Student: The target is a PemK/MazF family toxin of a type II toxin-antitoxin system, from Agaricineae.

Target sequence: MDATHLSQVRIGYVMMAKPKHFEPRPPNSTTIGQHPVVVLTGPDADGKVRVASMSHRHPDNPPQRAASYYNLPVDPVKGEGTISIGTPKIIHFSLLKPTNPQTMMSGQDFARLKADILQHHPGCL

Starting minibinder: NEEFTKEMVKDNAQDFVSFVMLALKKAKDKEEFLEVAIEETKKFIEEVKNSEDKSEEAIKILEKVLEKFEKRQKSL

Here is the predicted structure of the unmutated complex.
Amino acid sequence: MDATHLSQVRIGYVMMAKPKHFEPRPPNSTTIGQHPVVVLTGPDADGKVRVASMSHRHPDNPPQRAASYYNLPVDPVKGEGTISIGTPKIIHFSLLKPTNPQTMMSGQDFARLKADILQHHPGCL
Amino acid sequence: NEEFTKEMVKDNAQDFVSFVMLALKKAKDKEEFLEVAIEETKKFIEEVKNSEDKSEEAIKILEKVLEKFEKRQKSL
Repeated sequence: MDATHLSQVRIGYVMMAKPKHFEPRPPNSTTIGQHPVVVLTGPDADGKVRVASMSHRHPDNPPQRAASYYNLPVDPVKGEGTISIGTPKIIHFSLLKPTNPQTMMSGQDFARLKADILQHHPGCL
Repeated sequence: NEEFTKEMVKDNAQDFVSFVMLALKKAKDKEEFLEVAIEETKKFIEEVKNSEDKSEEAIKILEKVLEKFEKRQKSL
């Protein structure tokens, strides 16, 4: 287990993940490249974290909100995407990659995001 | 605003410490793991110290685990 990876996975950060690594695995996800996620929890005893997935083309896991609702960055080429506030995806922390530069949500925006997710799925975090 | 962000930074430090301690317990090469863990803990401390939202609580948490790691490294 790589200690370097451990210091990079942080709640409130935008990280990159391939949807094929999500639990549950989305259908037809084998060829889908890296997508941004927001890390919602630290790793559990099995190294699993919960994330909120973001997307521009194929949003899944409704309901979704525009990324700007939480002041999340907008891709200058692809434009504004969405973030899922449905049931969080589960992924092993070692499969997350940091962004460059690192992007952290404000604590207030992160608290709003978490509250919205919990309103839809109490106890999911 | 500032309070929410400082709390998030503190929570990240606690999560890091909790998981690094677990990973150290499971590590096959503890000397190698400690070497990397010490470097990463130092980097995390400097990152928090240099942020606008520096959390003194997060720094305390990280400095405490760094001391434990350095003591354990010397005993190997």

All structures and outcomes here are computed predictions, and none has been tested by experiment.

What happens with leucine in place of the binder's Phe4 and phenylalanine in place of its Met8?

Tutor: This variant ranks worse, so the starting design remains the baseline. In the first helix, Leu4 only grazes the target's Gly107 and Gln108 and loses Ala111, while Phe8 keeps methionine's partners. The binder's Thr5 also loses its hydrogen bond to the Gly107 backbone. Neither edit can be blamed alone.

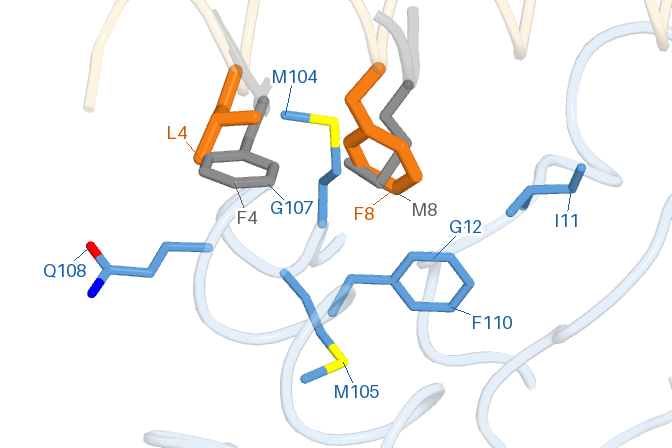
Phenylalanine for Met8 and leucine for Phe4 near the target's Ile11, Met104 and Gly107, with old side chains gray, new ones orange and target residues blue. In every panel, a dashed line is a polar contact in that particular model; the description keeps to bonds found in a majority of the models.

Student: What about glutamate in place of Asp11 and tyrosine in place of Phe19?

Tutor: The pair is superior by the score and becomes the baseline. The longer Glu11 rests against the target's Ile11, which aspartate hardly reached. Tyr19 keeps the ring's contacts with the target's Leu6, Pro43, Gly47 and Phe93 but loses Met1. The binder's Glu40 also gains backbone hydrogen bonds. Either edit could be responsible.

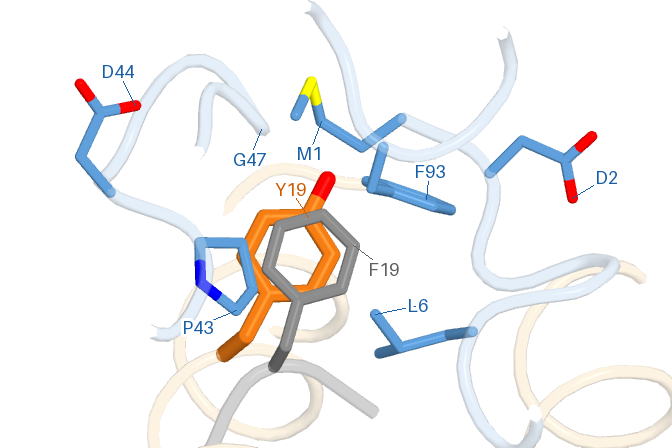
Tyrosine for Phe19, with the target's Met1, Leu6, Pro43 and Phe93.

Student: And glutamate in place of Phe44, in the second helix?

Tutor: It ranks far worse, and no reliable binding pose emerges. Phe44 lay against the target's Ser7 and Arg10. An acid might seem a good partner for arginine, but this spot probably needs a nonpolar surface.

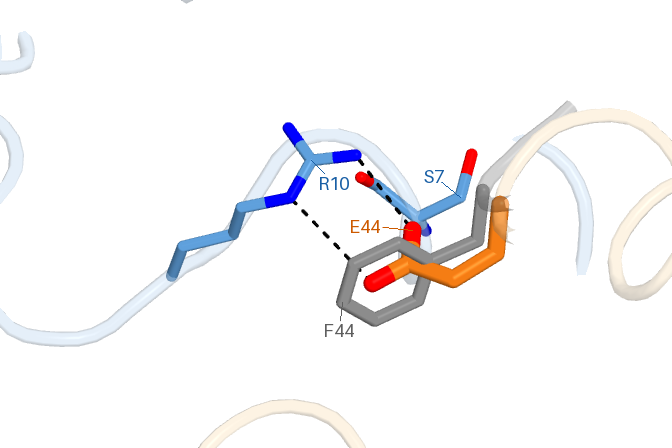
Glutamate for Phe44, with the target's Ser7 and Arg10.

Student: How does asparagine in place of Glu11 fare?

Tutor: It is inferior by the score. Shorter and uncharged, asparagine only brushes the target's Ile11, so lost reach is a plausible cause.

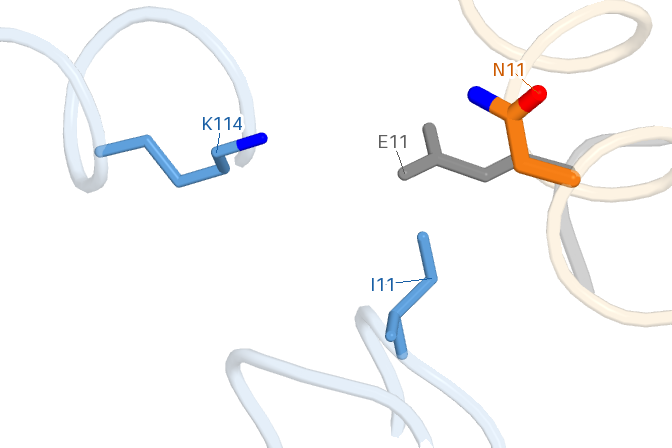
Asparagine for Glu11, with the target's Ile11 and Lys114.

Student: Suppose we put leucine in place of Met8 and asparagine in place of Asp53.

Tutor: That ranks worse. Leu8 retains the target's Ile11, Met104 and Phe110 but loses Gly12 and Gly107, although Asn53, in a loop, moves closer to Met104. Methionine's long, flexible chain may fit this patch better, though the paired edit leaves that uncertain.

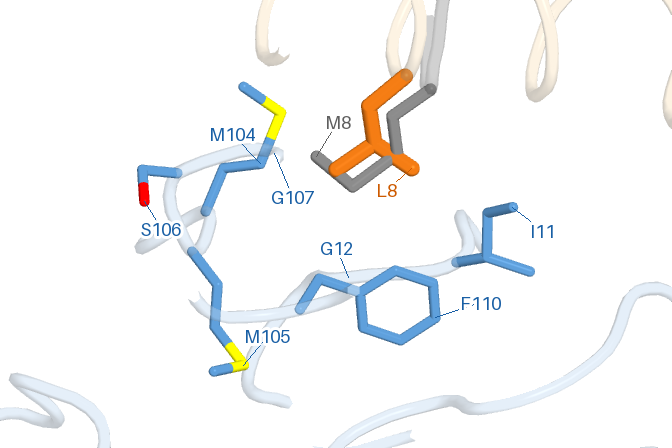
Leucine for Met8, with the target's Ile11, Gly12, Met104, Gly107 and Phe110.

Student: What does tryptophan in place of Asn12 do?

Tutor: It ranks far worse, with no convincing placement on the target. Asn12 nestles against the target's Arg10 and Ile11 and hydrogen-bonds to the Ile11 backbone. A bulky indole probably cannot fit there and reproduce that bond.

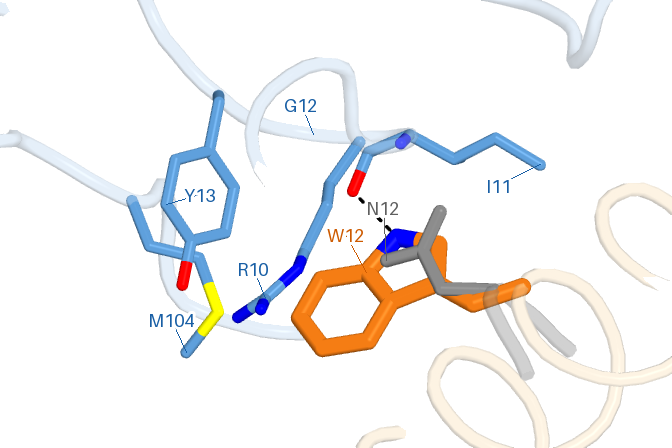
Tryptophan for Asn12, with the target's Arg10, Ile11 and Gly12.

Student: And aspartate in place of Asn12?

Tutor: That is also far inferior by the score, and the pose is again uncertain. Aspartate matches asparagine's size, so bulk cannot be the whole story. It adds a charge and lacks the amide's hydrogen-bond donor, which the target backbone may require.

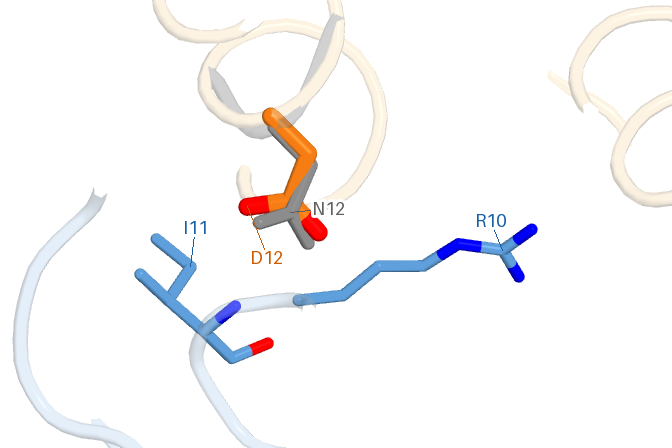
Aspartate for Asn12, laid onto the earlier design's pose, with the target's Arg10 and Ile11.

Student: What about aspartate in place of Glu11?

Tutor: This reversal ranks worse, and contact with the target's Ile11 fades. Since the charge is unchanged and asparagine also fell short, length seems to matter. It also shows that Glu11 helps in its own right.

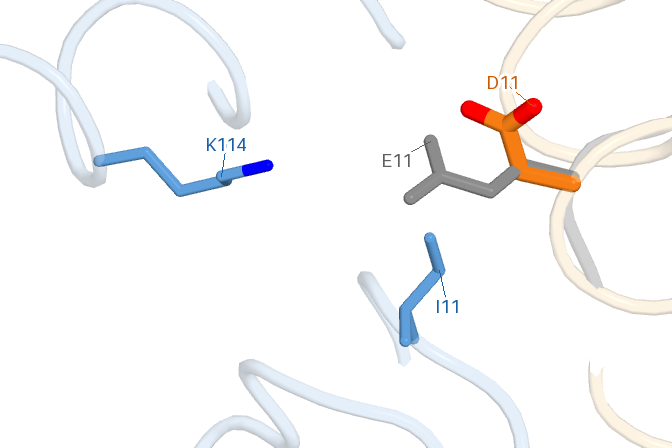
Aspartate for Glu11, with the target's Ile11 and Lys114.

Student: How about leucine in place of Phe4, by itself?

Tutor: It is superior by the score and joins the baseline. Leucine meets the target's Gly107 and Gln108 just as the ring did, so the contacts don't explain the gain. The result casts suspicion on Phe8 in the first variant, although the baseline was different then.

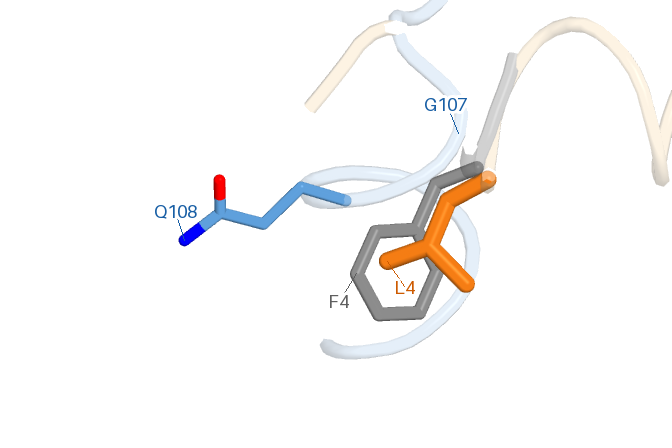
Leucine for Phe4, with the target's Gly107 and Gln108.

Student: What comes of glutamine in place of Phe16 and isoleucine in place of Val20?

Tutor: Together they rank far worse. In the first helix, Phe16 covered the target's Leu6 and Ser7, whereas Gln16 offers only a hydrogen bond to the Ser7 backbone. Ile20 gets closer to Leu6, but several contacts elsewhere disappear. Losing the ring is a likely cause, though the edits aren't separated.

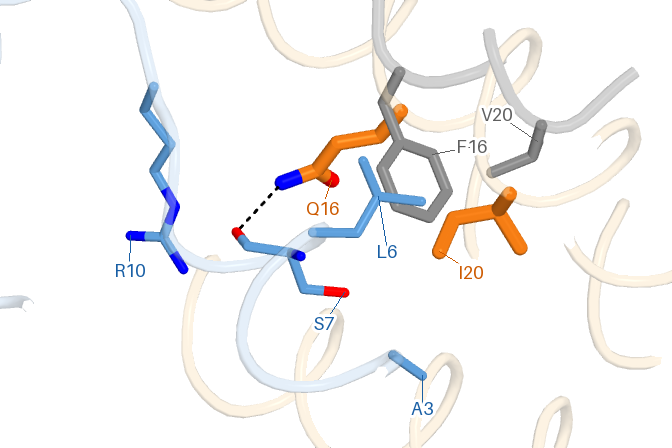
Glutamine for Phe16 and isoleucine for Val20, with the target's Ala3, Leu6 and Ser7.

Student: And lysine in place of Asn12, with histidine in place of Glu47?

Tutor: The variant is far inferior by the score and yields no trustworthy pose. It removes both the amide that bonded to the target's Ile11 and the acid that formed a salt bridge with its Arg10. Lysine may also repel that arginine. Given the other results at position 12, that edit alone could suffice, so Glu47's importance stays unclear.

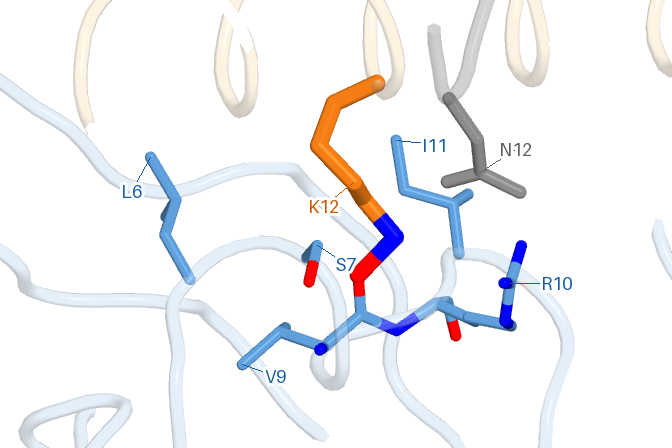
Lysine for Asn12, with the target's Val9, Arg10 and Ile11.

Student: What happens with leucine in place of Phe44?

Tutor: It ranks better and is carried forward. Leu44 gives up the target's Ser7 but stays against Arg10. Elsewhere, the binder's Tyr19 gains a hydrogen bond to the target's Asp2 backbone, and its Phe33 reaches Met1. A smaller side chain that is still nonpolar, unlike glutamate, may let the helices settle more snugly.

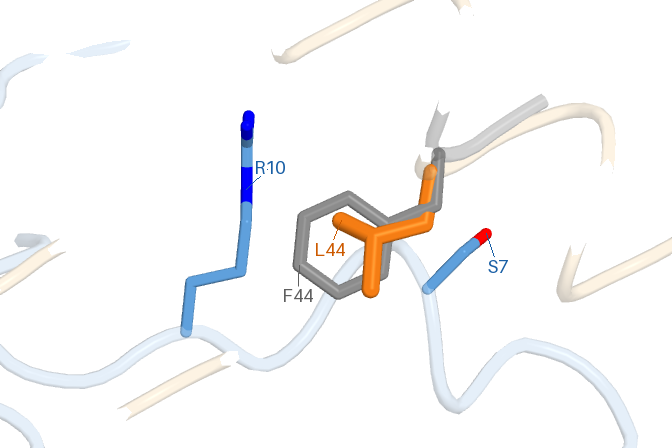
Leucine for Phe44, with the target's Ser7 and Arg10.

Student: How does histidine in place of Glu40 do?

Tutor: It ranks far worse. From the second helix, Glu40 hydrogen-bonds to the backbone of the target's His5, Leu6 and Ser7, and to the Ser7 side chain. Histidine engages only Thr4. A carboxylate suits the exposed backbone NH groups where a target helix begins, and the ring apparently cannot take over that role.

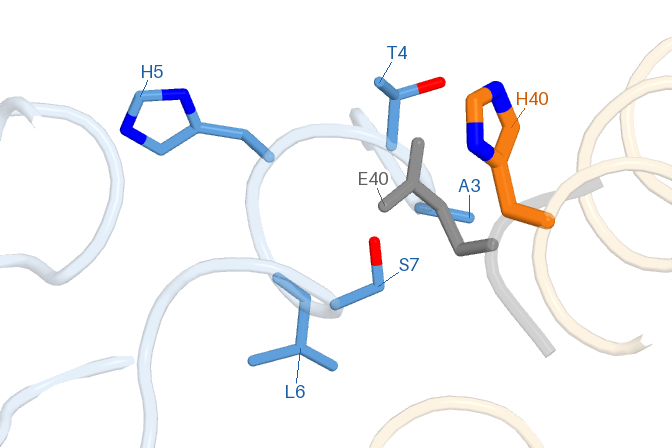
Histidine for Glu40, with the target's Thr4, His5, Leu6 and Ser7.

Student: What about glutamine in place of Ser55?

Tutor: It is far inferior by the score. Neither residue makes lasting contact with the target from this loop, yet the binder's Tyr19 loses its bond to Asp2 and its Leu44 parts from Arg10. The effect seems indirect, perhaps through the loop's shape.

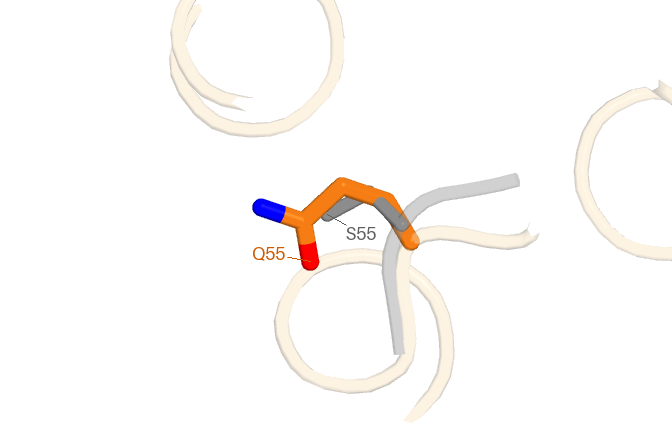
Glutamine for Ser55, with no target residue close enough to be drawn.

Student: And aspartate in place of Glu57?

Tutor: That ranks far worse, although this third-helix position stays clear of the target with either residue. The binder's Tyr19 and Glu40 lose their bonds to the target's Asp2 and His5, respectively. Aspartate is less suited to helices, which might disturb the fold, but the contacts don't establish a cause.

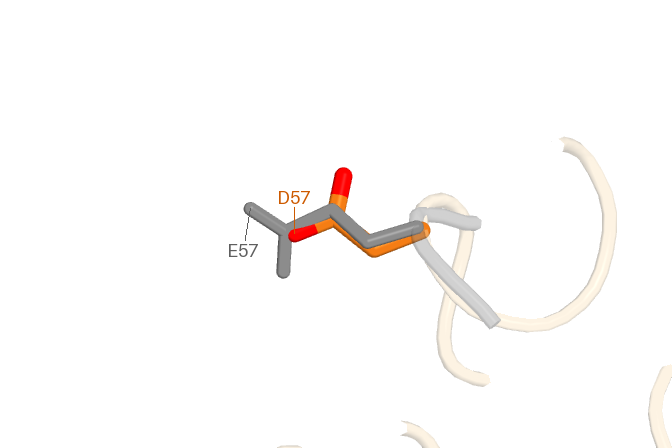
Aspartate for Glu57, with no target residue close enough to be drawn.

Student: What does glutamine in place of Glu52 give?

Tutor: It is inferior by the score. This loop position has no stable contact before or after, and the binder's Val36 merely loses touch with the target's Thr4. That leaves the drop largely unexplained.

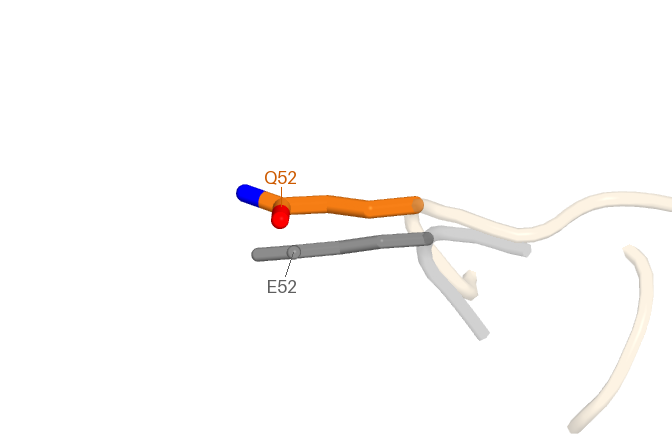
Glutamine for Glu52, with no target residue close enough to be drawn.

Student: Which design is best overall?

Tutor: The one carrying Leu4, Glu11, Tyr19 and Leu44. It ranks far better than the start, and its interface is predicted with confidence.

Final sequence: NEELTKEMVKENAQDFVSYVMLALKKAKDKEEFLEVAIEETKKLIEEVKNSEDKSEEAIKILEKVLEKFEKRQKSL

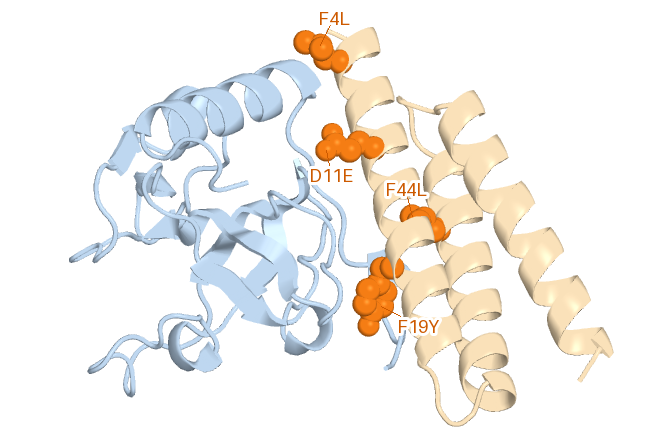
The final complex, with the target pale blue, the binder pale orange and the side chains that differ from the start as orange spheres.

Student: So what does this target want from a binder?

Tutor: The predictions favor two helices presenting well-placed polar groups among nonpolar ones. The clearest preferences are the binder's Asn12, whose amide bonds to the target's Ile11 backbone, and its Glu40, whose carboxylate holds the backbone from His5 to Ser7. Position 11 favors glutamate, long enough to reach the target's Ile11 and, in the final model, form a salt bridge with Lys114.

Leucine is preferred to phenylalanine at position 4, beside the target's Gly107 and Gln108, and at 44, beside Arg10. With less certainty, since they changed only in pairs, the predictions support Met8 against the target's Met104 and Phe110, Phe16 over Leu6, Tyr19 near Pro43 and Phe93, and Glu47 opposite Arg10.

They disfavor bulk or charge at 12, shorter side chains at 11, histidine at 40 and an acid at 44. They also favor keeping the binder's Glu52, Ser55 and Glu57, where even mild edits away from the interface rank worse.